Nanobody mutations at the surface of a bacterial pyrophosphokinase

The target is bacterial 2-amino-4-hydroxy-6-hydroxymethyldihydropteridine pyrophosphokinase.

Target sequence: MEVFEAILALGANLGNPEDTFKKALKFIERDIGEILAVSRYYITAPLNPPDIKEQNDFLNAALSCRTSLPPKKLLTTVLDIEEKLGRKREESVKWGPRVIDIDIISIDNLIINEPGLSVPHPELHHRDFVLVPLKEIKPDFIHPELGLTVDEMLDALNKQGSQLFVKKSLSR

Starting nanobody (VHH), numbered sequentially along the chain: QVQLQESGGGLVQPGGSLRLSCAASGDISRFRIEGWYRQSPGKQRELVATINIVGIPSHVYSVKGRFTISRENAKNAWYLQMNSLKPEDTGVYYCHARDLSLVESWGQGTQVTVSS

Structure prediction before any mutation:
């Protein structure tokens, strides 16, 4: 059985995001594999605050885990965990907002470009709320296609004048 | 600007092997990343494998375990060892590099044909 190291990104802004992350980590360890590292939790600004309703800040984190799941099975398992945690939505909402987002950031140094599955995550180098926690757990990460370090990807965001979302970290 | 030249392509039976070479006209220690791409008939050019400045390789999942990228800095060259070749591996293979200033260089391509 082949074993991979997967890096996953977590995001949540509904209910109690810290409690949501605790539940997600338990499901990940049960259904995906042994957690090797978890970043600090970062408070980040929402992407699109509504005009008439204030959206809560997000909690974001990254983790690495050891898994024997093949990449497509890893994806379906991640989606299943999101659905289990999203059961806290109102029953009258058919396509209600997700309680948690779990993104596959990388799987070893693999490159995957298939419908529904892109690895490394195609937005990885555009998202400070992914890059900041990624640097914490994998400081030597180099993007397998771009050849850029996390610091170089973060510097590119700053030079482009891109919006930065990370405000602070909670614990460690 | 560094010039890149591929070699090692050809006609091979399914299950066979080929070794592609990319020779650079200059010092490849200045490259941030080296790679191999391929273009099958009627398809877009796709990434096959890369090797970064610290020597860590990456491969597209469909070739994992069959293809291996490697580099020889002393010869200003990198390679793609292709084993267990399949008809779907047929295409023009290009070597590619991005230097430390993010300037890209491409080879002219070498044909790989896998047919029974």

All structures and outcomes described here are computed predictions, and none has been checked by experiment.

Is the L100I design worth synthesizing if the goal is tighter binding than the starting nanobody offers?

Result: Probably not, since predicted binding looks unchanged. In the binder's CDR3 loop, L100 has no stable partner, while isoleucine rests against target E152. The added contact brings no clear benefit, so the starting nanobody remains the template, the best design so far and the one in which new mutations are made.

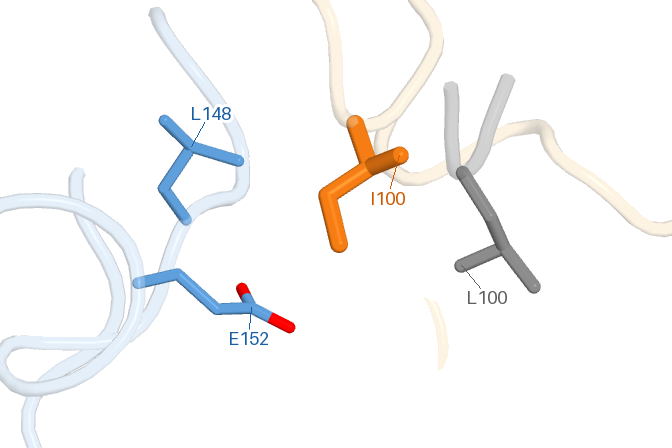
L100I is shown near target L148 and E152, with the old binder laid onto the new pose, the old side chain gray, the new one orange and target residues blue. Each close-up shows one of several predicted models, with close polar atoms joined by dashes; the discussion ignores those that don't recur across predictions.

Would the I33V design be expected to bind less well than the template?

Result: No, it is predicted to bind better. In CDR1, I33 touches target G147, whereas the smaller valine meets both L146 and G147. Binder R98 gains a salt bridge to target E145 and trades its hydrogen bond to the L146 backbone for packing against that residue. Binder L100 also reaches target E152, while binder R32 leaves target L148. Removing one carbon may let the neighboring side chains settle better around this target loop. I33V joins the template.

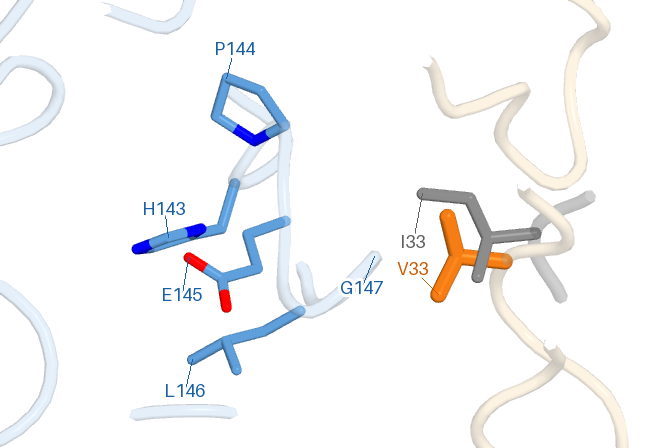
I33V is shown beside the target stretch from H143 to G147.

Does V33E/N52P/P57V/R98K do anything to predicted binding?

Result: Yes, it weakens it greatly in the model, and the template is kept. In the template, V33 lies against target L146 and G147, N52 meets target I142, P57 grazes target N109, and R98 pairs with target E145. The new design has no reliable placement, so its contacts are unknown. A glutamate near target E145 could be repelled, and a proline could distort CDR2, but no single mutation can be blamed.

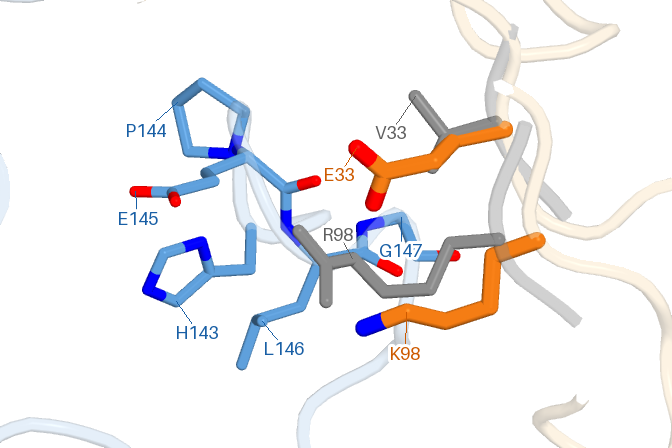
V33E and R98K are laid onto the earlier pose near target E145, L146 and G147.

Is the target likely to be held less tightly after N52T/S58Y/R98Q/L100F?

Result: Yes, far less tightly according to the prediction, so these mutations are dropped. Binder S58, in CDR2, normally hydrogen bonds to the backbone of target N109 and fits against N109 and I111, where tyrosine may be too large. The other mutations alter residues that meet target I142, E145, L146 and E152. With no dependable model of the new complex, crowding is only one possible cause.

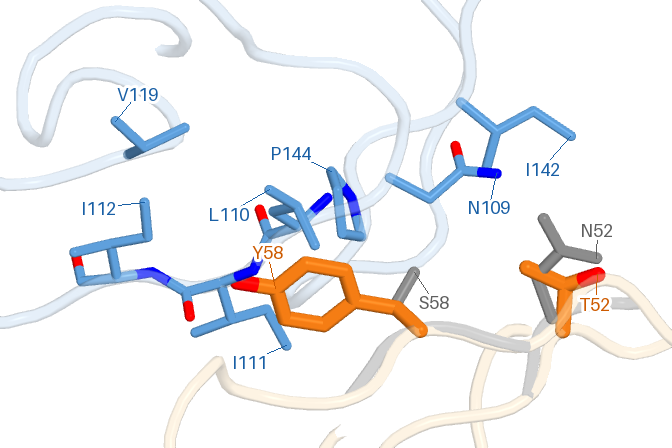
S58Y and N52T are laid onto the earlier pose near target N109, I111, I142 and P144.

For someone seeking tighter binding, is L100Q worth making?

Result: Probably not, as computed binding stays about level. Binder L100 rests on target E152, while the polar glutamine only brushes target L148 and E152. Loosening this contact costs little, which suggests that position 100 contributes little to the interface. The template keeps its leucine.

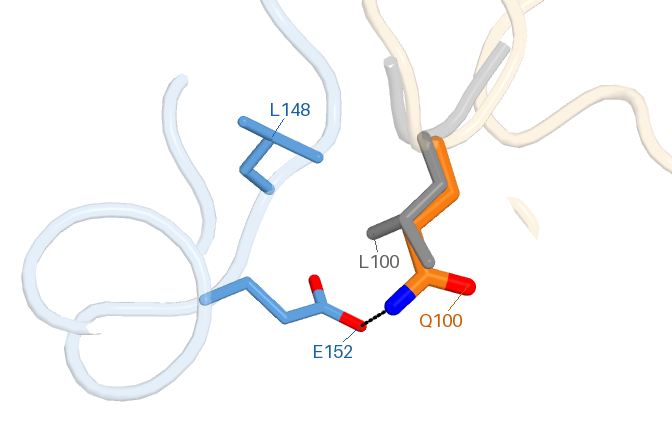
L100Q is shown with target L148 and E152.

Would S101N leave the nanobody with weaker predicted binding than the template?

Result: No, it is expected to bind about as well. Neither serine nor asparagine at this CDR3 position makes lasting contact with the target, so exchanging these small polar residues plausibly leaves the interface alone. The template is unchanged.

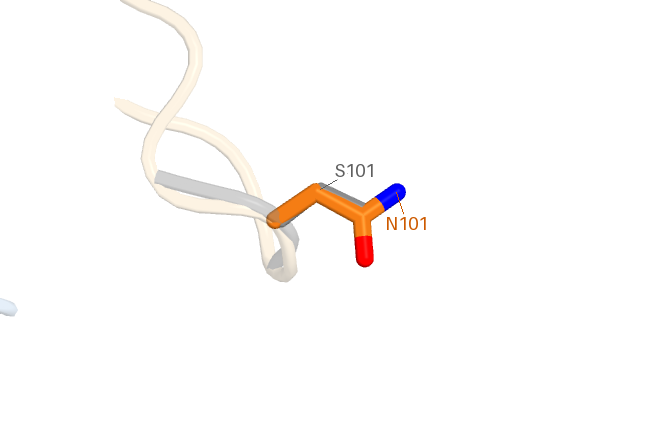
S101N is shown with no target residue close enough to draw.

Does R32W/I56T/R98W/L102Q have any effect on modelled binding?

Result: Yes, predicted binding falls sharply, and the design is set aside. The template's R32 and R98 form salt bridges with target E152 and E145, respectively. Its L102 nestles against target L146 and L148, and its I56 skims target N109. The mutations remove two positive charges facing an acidic surface and make a hydrophobic contact residue polar. Either could hurt, but the new complex is too uncertain to show which contacts survive.

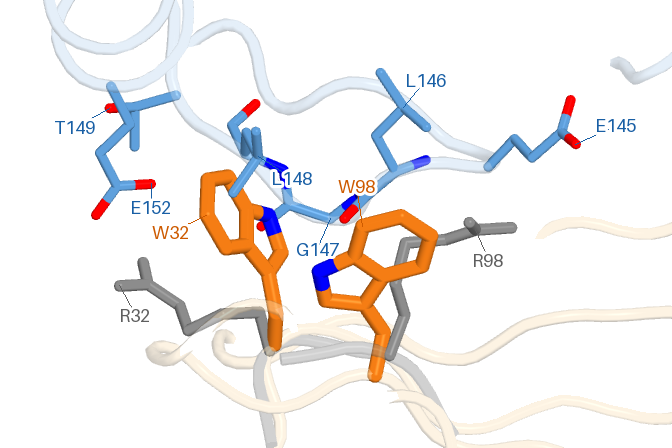
R32W and R98W are laid onto the earlier pose near target E145, L146, G147 and E152.

Will the predicted hold on the target loosen after R32N/N52F/I56G/R98I?

Result: Yes, the target is predicted to be bound much less tightly, and the template stands. The binder again loses the arginines that pair with target E152 and E145. In CDR2, a bulky ring replaces the asparagine beside target I142, and flexible glycine replaces the isoleucine near target N109. No trustworthy bound arrangement emerges, so the loss of charge cannot be separated from the changes in shape.

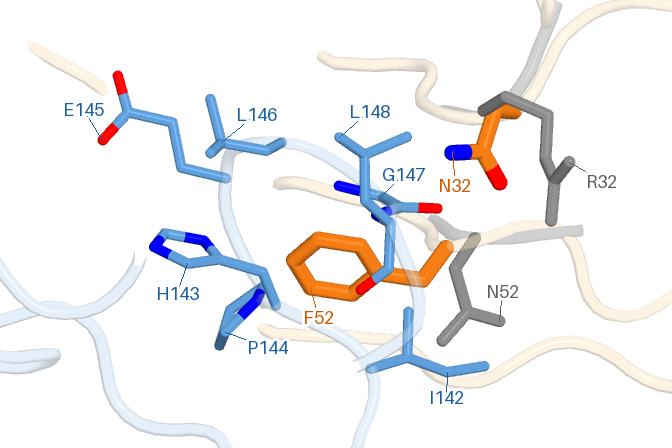
N52F and R32N are laid onto the earlier pose along target I142 to L148.

Is S58T a design worth synthesizing for a tighter grip?

Result: No, it is predicted to bind far worse and is not kept. Binder S58 sits against target N109 and I111 while hydrogen bonding to the N109 backbone. Threonine retains a hydroxyl and adds just one methyl group, yet the design cannot be placed on the target with confidence. The site may have too little room for a branched side chain.

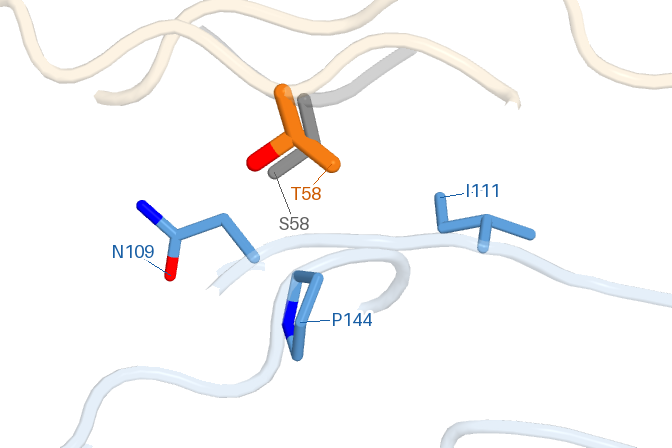
S58T is shown with target N109, I111 and P144.

Would N52V/I56N/S58Y/H59L be expected to bind less well than the template?

Result: Yes, much less well in the model, so the template stays. All four mutations fall in CDR2, where the original residues meet target I142, N109 and I111, and H59 makes a backbone-to-backbone hydrogen bond with I111. The new contacts cannot be read reliably. Losing S58 is a reasonable suspect given S58T, although the other mutations may contribute.

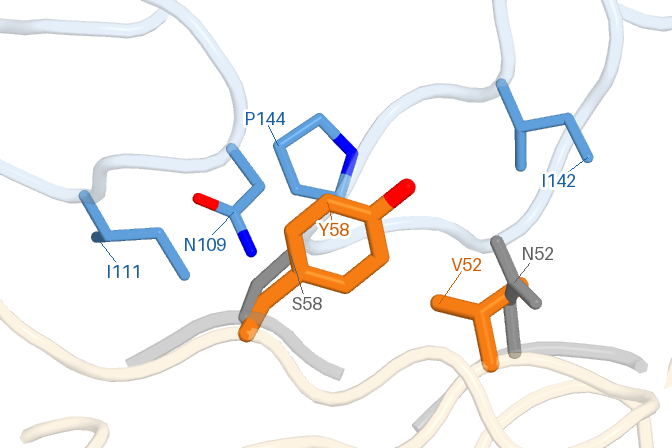
S58Y and N52V are shown with target N109, I111, I142 and P144.

Does H59N change predicted binding at all?

Result: Not really, it is computed to be neutral. Binder residue 59 bonds to target I111 through its backbone, and asparagine keeps that bond, which probably explains the tolerance. Binder S58 loses contact with target I111 and binder R98 loses its salt bridge to target E145, without evident cost. The template retains H59.

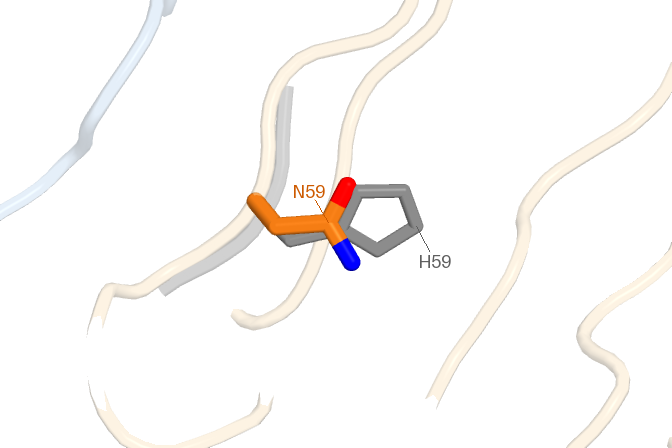
H59N is shown with no target residue near enough to be drawn.

Is the target expected to be bound less tightly after L102V?

Result: Yes, far less tightly by the prediction. In CDR3, L102 forms a hydrophobic cluster with target L146 and L148, while the shorter valine makes no sustained contact. The salt bridge from binder R98 to target E145 also disappears, but H59N loses that without penalty, so the missing reach of leucine is the likelier cause. L102 stays.

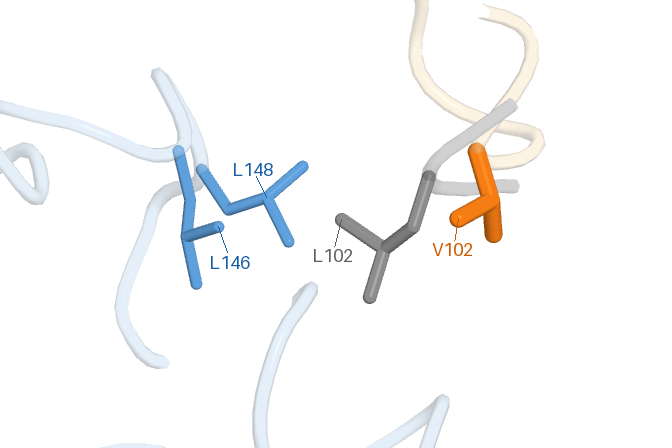
L102V is shown with target L146 and L148.

If tighter binding is the aim, does S58Q merit synthesis?

Result: No, its predicted binding is far worse, and serine is retained. Glutamine can form hydrogen bonds, but its polar group lies farther from the main chain and may be unable to reproduce serine's short link to the backbone of target N109. The model finds no convincing placement in which to check this.

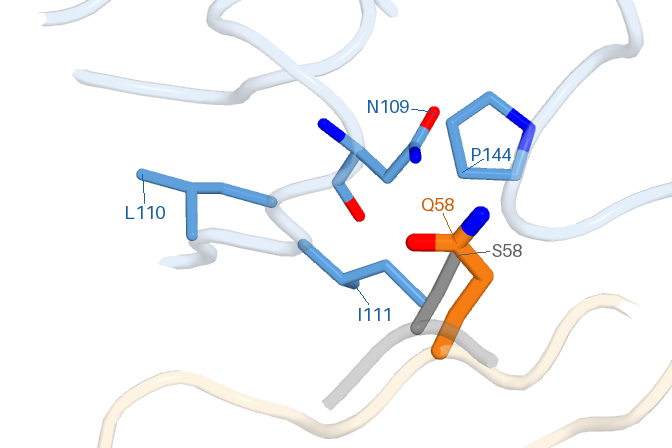
S58Q is shown with target N109, L110, I111 and P144.

Would I56L/R98Y/L100F/L102E bind less well than the template in the model?

Result: Yes, it is predicted to bind much less well and is discarded. The binder loses the positive charge of R98 beside target E145 and gains a negative charge where L102 meets target L146 and L148. Both changes look unfavorable, though the mutations near target N109 and E152 may matter too. The new contacts remain unresolved.

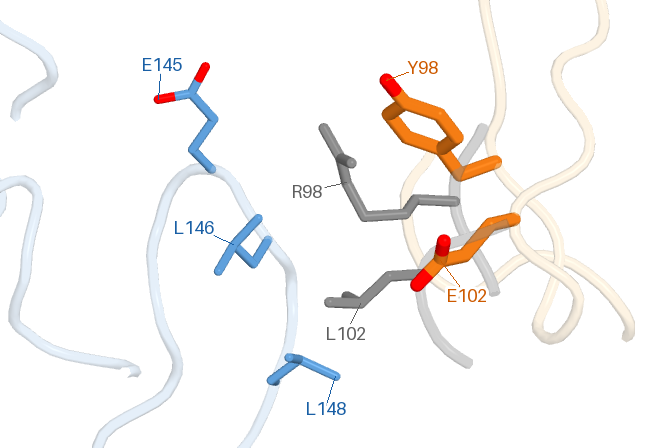
R98Y and L102E are shown with target E145, L146 and L148.

Does V33L/I56T/L100I/S101N make any difference to predicted binding?

Result: Yes, it strengthens it in the model, and all four mutations enter the template. Binder L33 keeps valine's contacts with target L146 and G147 and extends to E145. Like the residues they replace, binder T56 grazes target N109, I100 rests on target E152, and N101 has no stable partner. Binder R98 loses its salt bridge. Leucine's wider coverage of the loop is a plausible explanation, especially as L100I and S101N are each neutral on earlier templates, but no design isolates V33L.

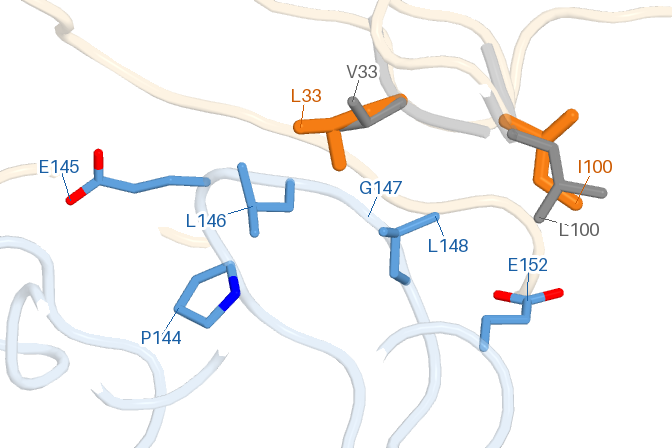
V33L and L100I are shown with target E145, L146, G147 and E152.

Will I53F leave the target less tightly bound in the model?

Result: No, it is predicted to be bound more tightly. In CDR2, I53 has no persistent target contact, while phenylalanine reaches target I142. The larger aromatic side chain probably helps by covering hydrophobic surface that isoleucine misses. I53F is carried into the template.

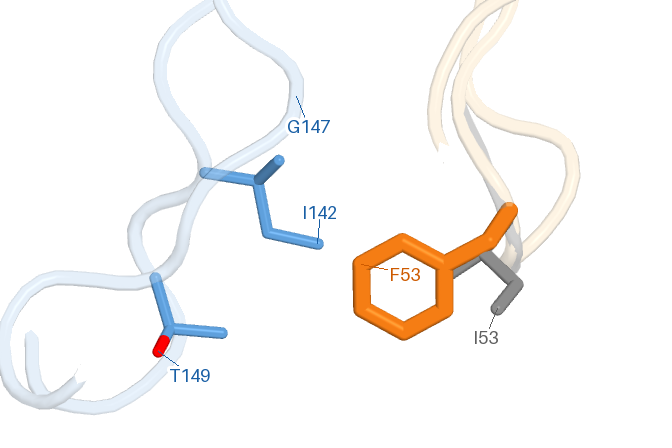
I53F is shown with target I142, G147 and T149.

Is the S58E design worth making in pursuit of tighter binding?

Result: No, it is expected to bind far worse, so the template keeps S58. Glutamate still touches target N109 but loses the hydrogen bond to its backbone and the contact with target I111. The nanobody shifts, separating binder L33 from target E145 and L146, and binder framework residue L47 from target I111. A longer, charged side chain seems to fit here only at the expense of other parts of the interface.

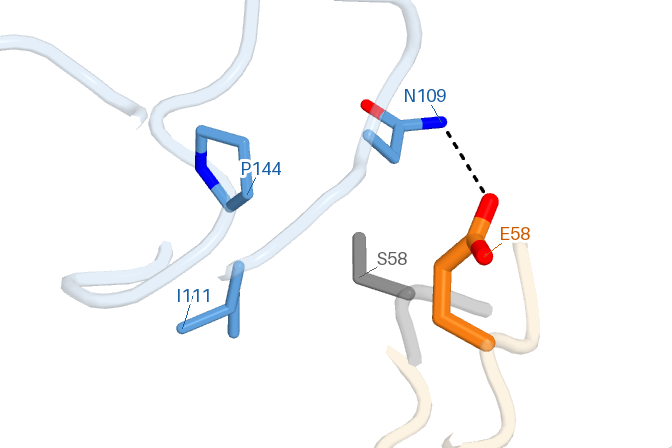
S58E is shown with target N109, I111 and P144.

Would the L33F design be predicted to bind less well than the template?

Result: Yes, computed binding is much weaker, and L33 is kept. Phenylalanine touches the same target residues, E145, L146 and G147. Around it, binder R98 stops packing against target L146 and moves its hydrogen bond from the E145 backbone to that of L146. Binder S58 exchanges target I111 for P144, and binder F53 gains target T149. The ring may crowd its neighbors, but these mixed changes do not clearly explain so large a loss.

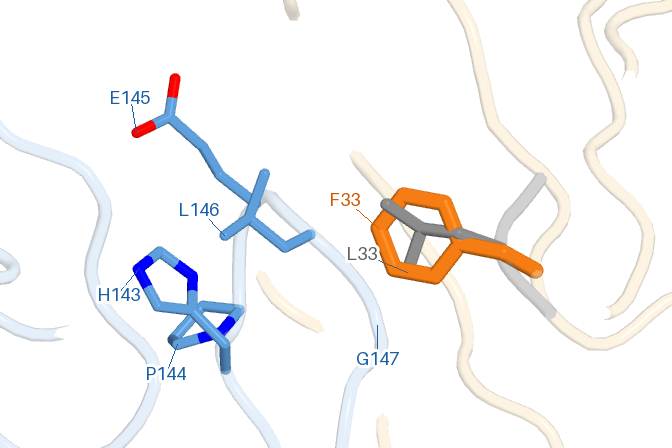
L33F is shown beside target H143 to G147.

The best design overall carries I33L/I53F/I56T/L100I/S101N. It is predicted to bind far better than the starting nanobody, and its interface is modelled with confidence.

Final sequence: QVQLQESGGGLVQPGGSLRLSCAASGDISRFRLEGWYRQSPGKQRELVATINFVGTPSHVYSVKGRFTISRENAKNAWYLQMNSLKPEDTGVYYCHARDINLVESWGQGTQVTVSS

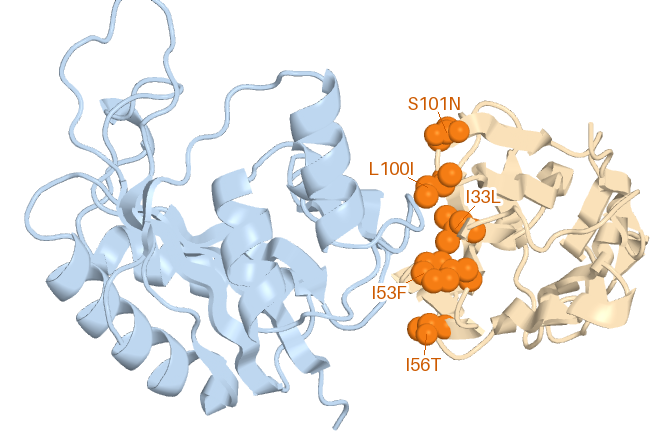
The whole final complex is shown with the target pale blue, the binder pale orange and the side chains that differ from the start as orange spheres.

The predictions favor a binder that covers the target loop from I142 to L148 with hydrophobic side chains of suitable size. That means phenylalanine at binder position 53 against target I142, leucine at 102 to reach target L146 and L148, and an aliphatic residue at 33, leucine in the best design. Binder R32 pairs with target E152, while binder T50 and R98 hydrogen bond to the loop's backbone and N52 meets target I142. Keeping both arginines looks prudent, although they are only ever changed alongside other residues and the R98 salt bridge appears dispensable.

Along target N109 to I112, the predictions favor a small serine at binder position 58 and backbone hydrogen bonds from positions 59 and 61 to target I111. The binder's framework residues L47, Y61 and K64 add packing and a salt bridge from K64 to target E2, though no mutation tests them. Binder positions 59, 100 and 101 tolerate the single substitutions tried. The changes to avoid, by these predictions, are a larger or branched residue at 58, an aromatic ring at 33 and a shorter side chain at 102.